Engineering a nanobody against the endonuclease RelE

A phenylalanine stands out from a helix of RelE, offering an aromatic ring for a binder to gather around. Beside it lie aliphatic side chains and a stretch of β-sheet carrying both nonpolar and charged residues. This RelE, from Actinomycetes, is the mRNA-degrading endonuclease of a RelBE toxin-antitoxin system. The binder is a nanobody of 121 residues.

Target sequence: MSESRTSGPYRVVLSSAAVRSLHKVPPRIAEALVTFAFVALADNPQRRGKRLVAEFAGLWSARRGDYRIIYEIDDEVRVVGIVRVAHRSEAYRAP

Starting nanobody: QVQLQESGGGLVQPGGSLRLSCAASGRTLSDSEVSWFRQAPGKEREFVATAILILGLAFYADSVQGRFTVSRDNAKNTVYLQMNSLKPEDTAVYYCAIPGDGDRRWGSYYWGQGTQVTVSS

The two are predicted to dock like this:
């Protein structure tokens, strides 16, 4: 393993929609969701969640308790884009 | 329109400290994700730190963990990068960046002009 390697995990970016959705979540839960995104999703976003299908194709979902993190993965620039967070009862509503 | 201005760079001896500033106009930083990147001559731009201002959290590249700290001054709409225990390897132009407006174009940022940091004896 290279001693000088700083590349590795994906860079996590919060969309404007993700920021708005975090405002609707209790503060301690929001902190836990963001920490999970910046640590676990940044490390391996494909392993930590599942690819969504149908009208949500192109998106991924990761579970944390009663909440879901909805995200995209851009392998060209190695970015995990957080689209929103939501309670499980609301996570997959059609637009 | 959104503008970012870095300042605080300069020449410093190894082991020294500098504090960089990233001041924003046209957009309030209090809810923003603000990132710091750096680019040394002949190298690719690399991630340094991200501040998640809404939650008061920060995340750092391994190479700067423990030496660099992000902070903010809401009254001045400014984010800071405190750089301690500087090494010659930290020599670079430092940039602050915030994600682009509202869309999900993940490679799109508003960038500042950069500020030069030179660490040499």
């Amino acid at each position: 393993m290279s001693e000088s390697r700083t590349s590795g995990p994906y860079r996590v970016v919060l969309s404007s929609a993700a920021v708005r959705s975090l405002h609707k979540v209790p503060p301690r839960i929001a902190e836990a969701l963001v920490t999970f995104a910046f640590v676990a999703l940044a490390d391996n976003p494909q392993r930590r969640g599942k690819r969504l299908v149908a009208e949500f194709a192109g998106l991924w979902s990761a579970r944390r308790g009663d909440y879901r993190i909805i995200y995209e993965i851009d392998d060209e620039v190695r970015v995990v884009g957080i689209v929103r967070v939501a309670h499980r009862s609301e996570a997959y509503r059609a637009p | 329109q959104v503008q970012l201005q870095e300042s605080g760079g300069g020449l410093v001896q190894p082991g020294g400290s500098l504090r960089l500033s990233c001041a924003a106009s046209g957009r309030t930083l209090s809810d923003s994700e603000v990132s710091w990147f750096r680019q040394a001559p002949g190298k690719e731009r690399e991630f340094v730190a991200t501040a998640i201002l809404i939650l008061g959290l920060a995340f750092y590249a391994d190479s700067v963990q423990g030496r660099f700290t992000v902070s903010r001054d809401n009254a001045k709409n400014t984010v800071y990068l405190q750089m301690n225990s500087l090494k010659p390897e930290d020599t670079a132009v430092y940039y602050c960046a915030i994600p682009g407006d509202g869309d999900r174009r993940w490679g799109s940022y508003y960038w500042g002009q950069g500020t030069q940091v030179t660490v040499s004896s």

All structures and outcomes here are computed, not measured, with effects on binding inferred from the modelled interfaces. Residues are numbered sequentially along each chain, without an antibody numbering scheme.

In the starting model, the nanobody's CDR2 covers the helical part of the site, where Thr50, Ile52 and Phe59 meet that phenylalanine, target Phe38. CDR1 reaches the backbone of target Leu14, and CDR3 lies across the sheet. Each design below adds one mutation to the parent, meaning the best design so far.

1. R104E reverses a charge in CDR3, where Arg104 forms a salt bridge with target Glu72 and rests against Val83. The mutation is predicted to destabilize the complex severely, and the starting nanobody remains the parent. No reliable binding pose emerges. A likely cause is repulsion between the new carboxylate and that of target Glu72.

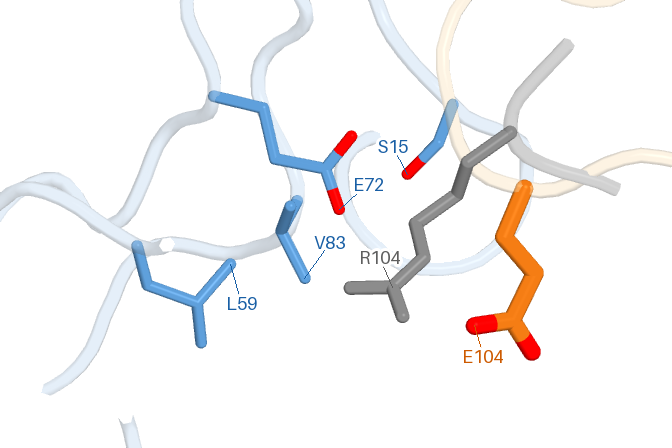
R104E laid onto the parent's pose, with the old side chain in gray, the new one in orange, and target Ser15, Leu59, Glu72 and Val83 in blue. In every panel, a dashed line is a polar contact in that particular model; the text follows the consensus of the predictions, so the two can differ.

2. I52V shortens by one carbon a CDR2 side chain that sits against target Leu14 and Phe38. This design is expected to be a weaker binder and is set aside. Its placement on RelE is uncertain. Valine keeps the branching and nonpolar character of isoleucine, so the loss probably reflects a shorter reach into the hydrophobic patch.

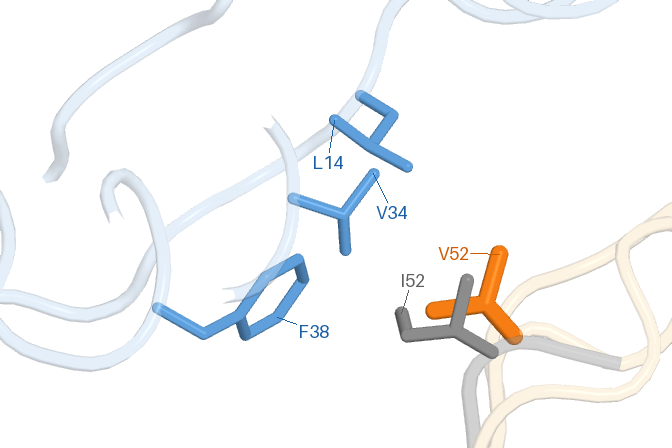
I52V with target Leu14, Val34 and Phe38.

3. L55P puts proline in the CDR2 loop, in place of a leucine that contacts target Ala30 and Val34. The change is predicted to be strongly deleterious, and the parent keeps Leu55. The model gives no dependable arrangement of the two proteins. Proline reaches less far than leucine and restricts the backbone, so it may both sacrifice packing and distort the loop.

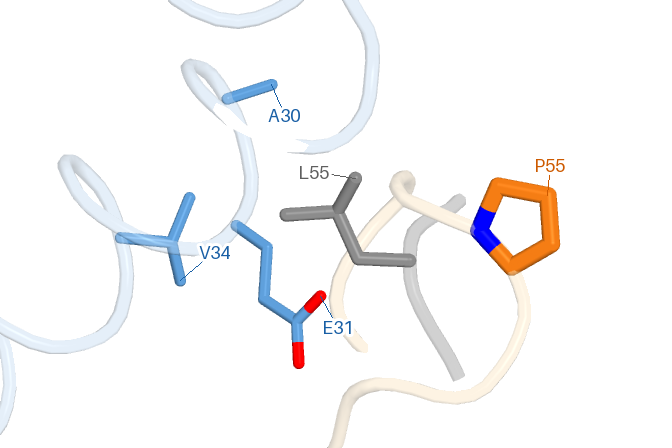
L55P beside target Ala30, Glu31 and Val34.

4. W106Y exchanges one aromatic residue for another in CDR3. Trp106 spreads over target Val13, Ser15, Glu72, Val79 and Gly81 and donates a hydrogen bond to Glu72. A much weaker binder is expected, so the tryptophan stays. The variant cannot be positioned with confidence. Tyrosine can also donate a hydrogen bond, but its smaller ring presumably cannot cover the same surface while placing its donor where the indole does.

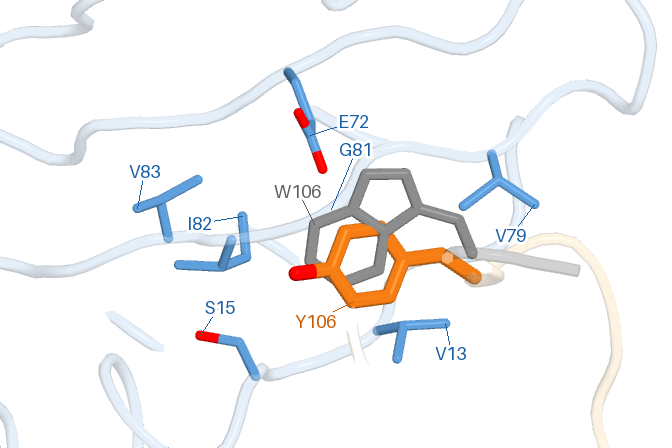
W106Y with target residues including Val13, Ser15, Glu72, Val79 and Gly81.

5. R104H replaces the arginine that contacts target Glu72 and Val83 with a shorter, mostly uncharged residue. The mutation is predicted to be neutral, and the parent is unchanged. His104 makes no lasting contact with RelE. Since the salt bridge disappears at no evident cost, it seems to contribute little, and the penalty for glutamate is more plausibly due to the added negative charge.

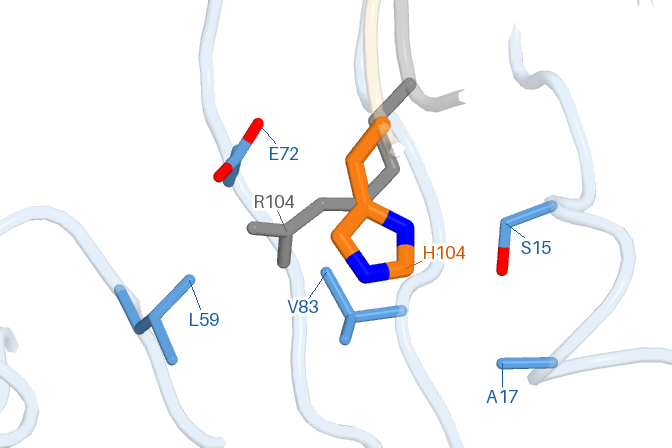
R104H with target Ser15, Ala17, Leu59, Glu72 and Val83.

6. E33L makes a CDR1 position nonpolar. Glu33 lies against target Val13 and forms a hydrogen bond with the backbone of Leu14. Leucine is predicted to destabilize the complex greatly and is not retained. There is no trustworthy pose to inspect, but a leucine side chain cannot form hydrogen bonds, and it may cover the target's polar backbone without offering it a partner.

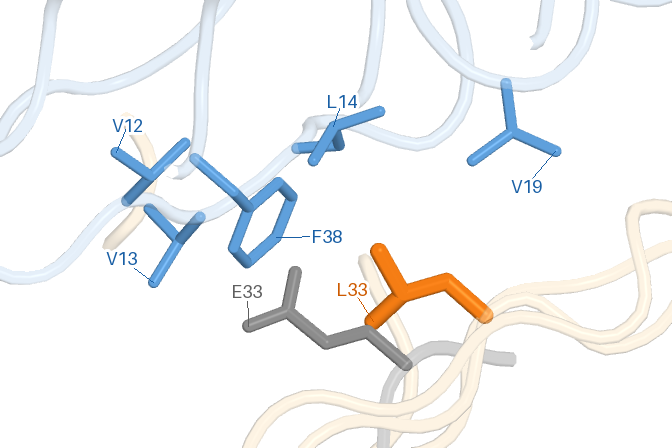
E33L with target Val12, Val13, Leu14, Val19 and Phe38.

7. R104V substitutes a small, branched, nonpolar residue for the arginine that pairs with target Glu72 and touches Val83. This design is expected to be a stronger binder and becomes the parent. Val104 itself has no persistent contact with the target, but the pose shifts. Framework Phe47 now meets target Thr6, and the nanobody's Gly56 and Ala58 form backbone-to-backbone hydrogen bonds with target Ser2. The benefit therefore appears indirect, perhaps because valine lets the nanobody settle differently, although the contacts do not show why it would.

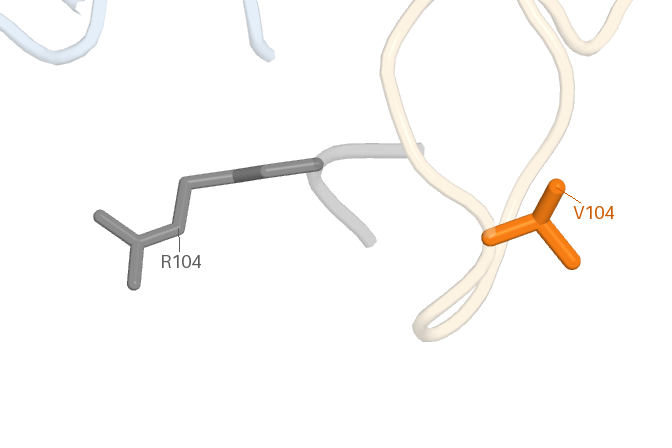
R104V with the previous binder laid onto the new pose and no target residue near enough to draw.

8. E33W, made in the parent carrying Val104, puts a bulky indole in place of the glutamate that contacts target Val13 and the Leu14 backbone. It is predicted to be highly deleterious and is dropped. No convincing pose is found. Tryptophan is probably too large for this space, and like leucine it lacks a side-chain oxygen to accept a hydrogen bond from the strand.

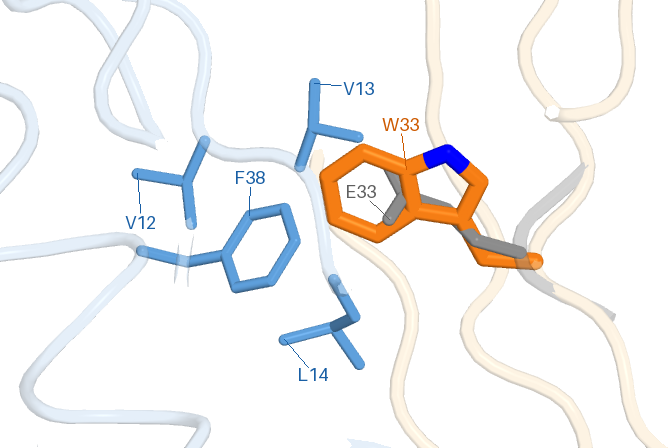
E33W laid onto the parent's pose, with target Val12, Val13, Leu14 and Phe38.

9. E33Q converts the same glutamate, the partner of the target's Leu14 backbone, into its amide. The mutation is predicted to stabilize the complex greatly, and it joins Val104 in the new parent. Gln33 forms hydrogen bonds with the backbone of both target Val12 and Leu14, while the nanobody's Leu55 gains a contact with target Leu22. A carboxylate can only accept hydrogen bonds, whereas an amide of the same reach can also donate them. Glutamine thus probably complements both the NH and carbonyl groups of the strand, and avoids the cost of burying a charge.

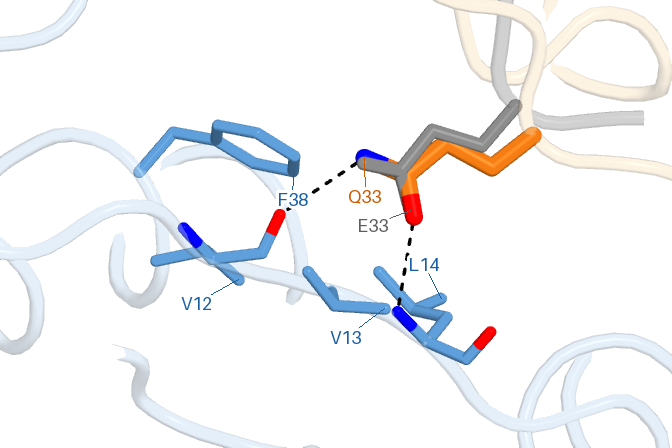
E33Q beside target Val12, Val13, Leu14 and Phe38.

10. I52S places a small polar residue where isoleucine contacts target Leu14 and Phe38. The design is expected to be a far weaker binder, so Ile52 is kept. The complex no longer has a well-defined pose. Together with the valine result, this suggests that the position needs enough nonpolar bulk to fill the space beside the target's aromatic ring.

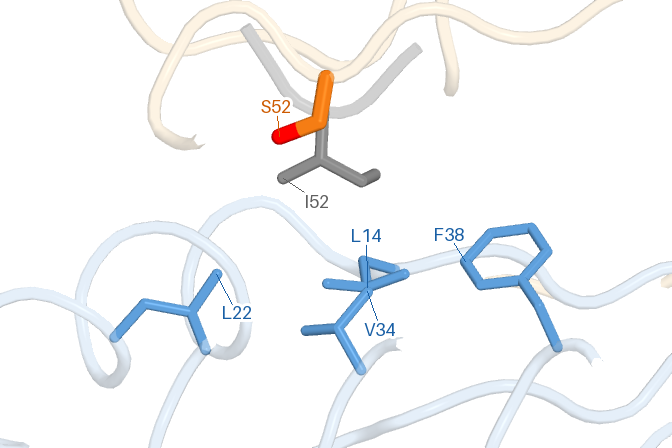
I52S laid onto the parent's pose, with target Leu14, Leu22, Val34 and Phe38.

11. S32Y enlarges a CDR1 serine that only grazes target Val19. The mutation is predicted to be beneficial and is carried forward with Gln33 and Val104. Tyr32 lies against target Ser16, and the nanobody's Trp106 extends its contacts to target Val83. Meanwhile, its Phe37 and Tyr109 lose their packing against target Arg11. The ring probably covers surface that serine could not reach, and the gains appear to outweigh the losses.

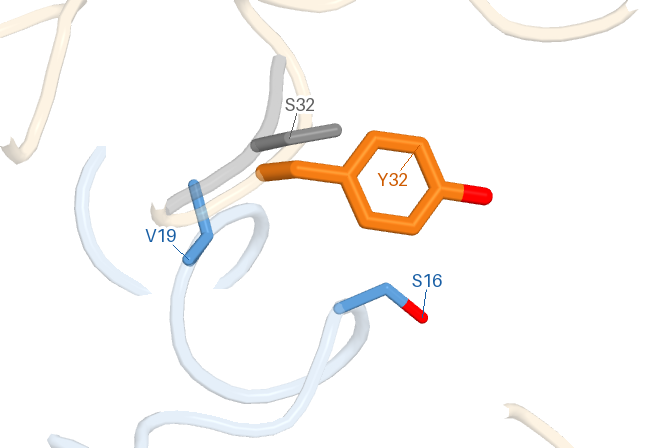
S32Y with target Ser16 and Val19.

12. Y32V trades the ring that now rests on target Ser16 for a short aliphatic group. This is predicted to destabilize the complex substantially, and the parent retains tyrosine. Val32 hardly reaches Ser16, and CDR2 contacts change as well: Ile54 leaves target Leu22, and Leu55 leaves target Ala30 and Val34. New contacts of Ile52, Leu55 and Tyr109 with target Val19, His23 and Arg11, respectively, evidently do not compensate. Hydrophobicity alone seems insufficient at position 32, where a longer side chain may help keep the neighboring loop seated.

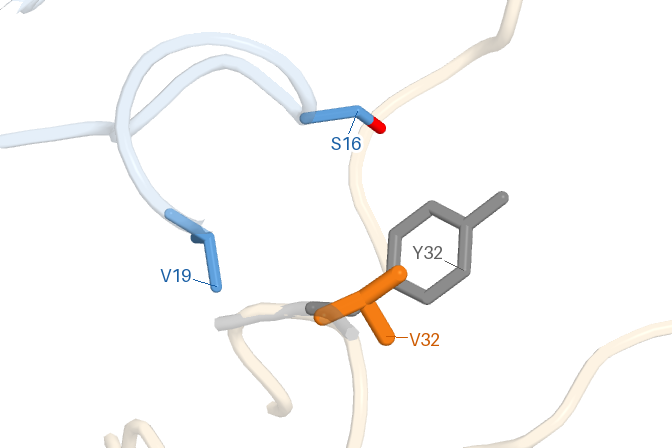
Y32V with target Ser16 and Val19.

13. L55K introduces a positive charge where leucine nestles among target Leu22, Ala30 and Val34. A much weaker binder is expected, and the mutation is discarded. Lys55 finds no stable contact, and the nanobody's Trp106 loses its packing on target Glu72. Elsewhere, Ser30 gains a backbone hydrogen bond to target His23, Asp31 meets target Arg20, and Ile52 meets target Val34. The charged amine probably stays in water, leaving a nonpolar patch poorly covered despite these additions.

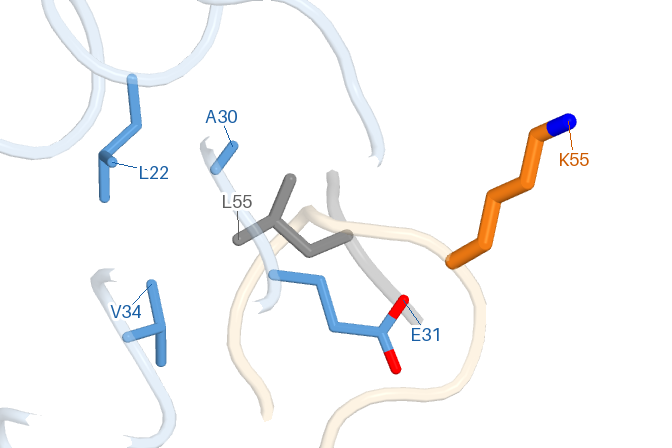
L55K with target Leu22, Ala30, Glu31 and Val34.

14. I54M replaces a branched CDR2 residue, in contact with target Leu22 and His23, with a more flexible nonpolar one. The change is predicted to be neutral, so the parent keeps isoleucine. Met54 touches the same target residues, which suggests that this position tolerates some variation in side-chain shape.

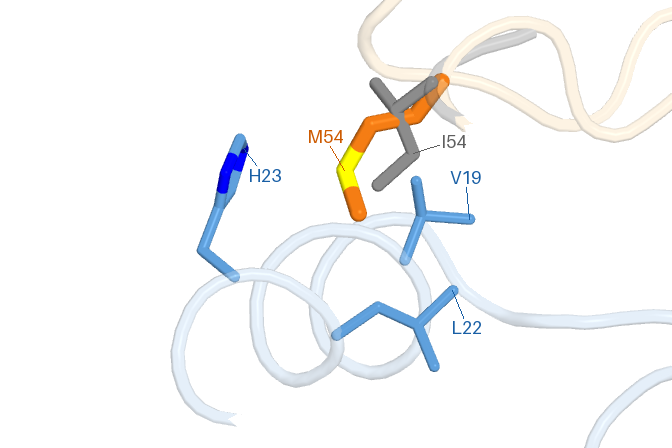
I54M beside target Val19, Leu22 and His23.

15. I54Q puts an amide in place of that isoleucine, again next to target Leu22 and His23. It is predicted to be strongly deleterious and is not adopted. Gln54 forms hydrogen bonds with target His23 and the backbone of Val19, and it still leans on His23, but the Leu22 contact is gone. Glutamine and methionine are similar in size, so polarity is the likely difference. The new hydrogen bonds may merely replace bonds to water, while hydrophobic packing is lost.

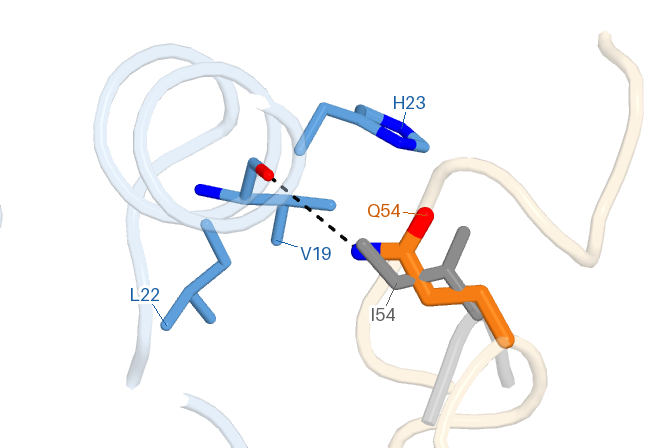
I54Q beside target Val19, Leu22 and His23.

16. P99V alters a CDR3 proline that sits against target Val13. The mutation is predicted to destabilize the complex, and proline is retained. Val99 still touches Val13, so the contacts do not explain the result. One possibility is that proline's rigid ring helps hold CDR3 in its binding conformation.

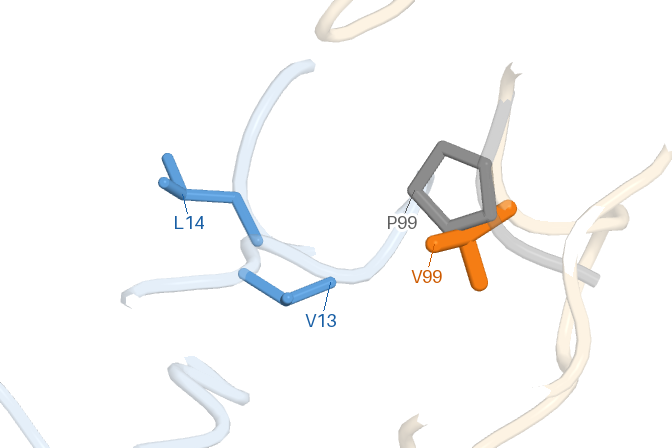
P99V with target Val13 and Leu14.

The best design overall is design 11, which combines S32Y, E33Q and R104V. It is expected to be a much stronger binder than the starting nanobody, and its interface is modelled with confidence.

Final nanobody: QVQLQESGGGLVQPGGSLRLSCAASGRTLSDYQVSWFRQAPGKEREFVATAILILGLAFYADSVQGRFTVSRDNAKNTVYLQMNSLKPEDTAVYYCAIPGDGDVRWGSYYWGQGTQVTVSS

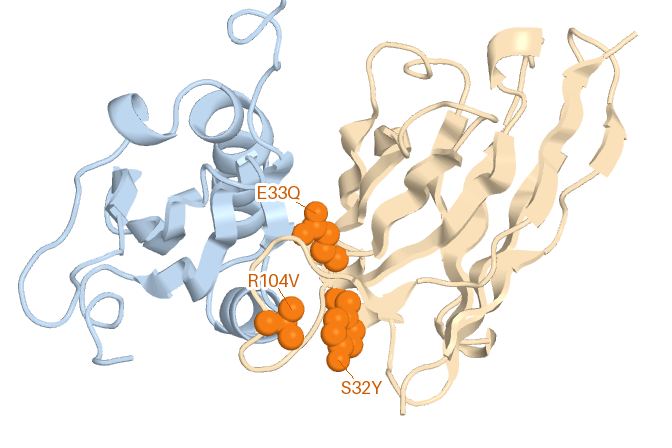
The final complex, with RelE in pale blue, the nanobody in pale orange, and the side chains changed by S32Y, E33Q and R104V as orange spheres.

Against the helical part of RelE, the predictions favor a hydrophobic CDR2. Ile52 fills the space by target Leu14 and Phe38, with Thr50 and Phe59 also meeting the ring, and Leu55 covers target Leu22, Ala30 and Val34. Position 54 accepts either isoleucine or methionine. Smaller residues at 52, glutamine at 54, and lysine or proline at 55 are disfavored, even when new hydrogen bonds appear.

Along the target's sheet, the predictions favor an uncharged side chain at nanobody position 33 that can both donate and accept hydrogen bonds, as glutamine does with the backbone of target Val12 and Leu14. They also favor tyrosine over small residues at 32, proline at 99, and the broad indole of Trp106, bonded to target Glu72. Position 104 needs no salt bridge and fares best with valine among the residues tried. The substitutions to avoid on this side are hydrophobic residues at 33, a smaller ring at 106, and a negative charge at 104.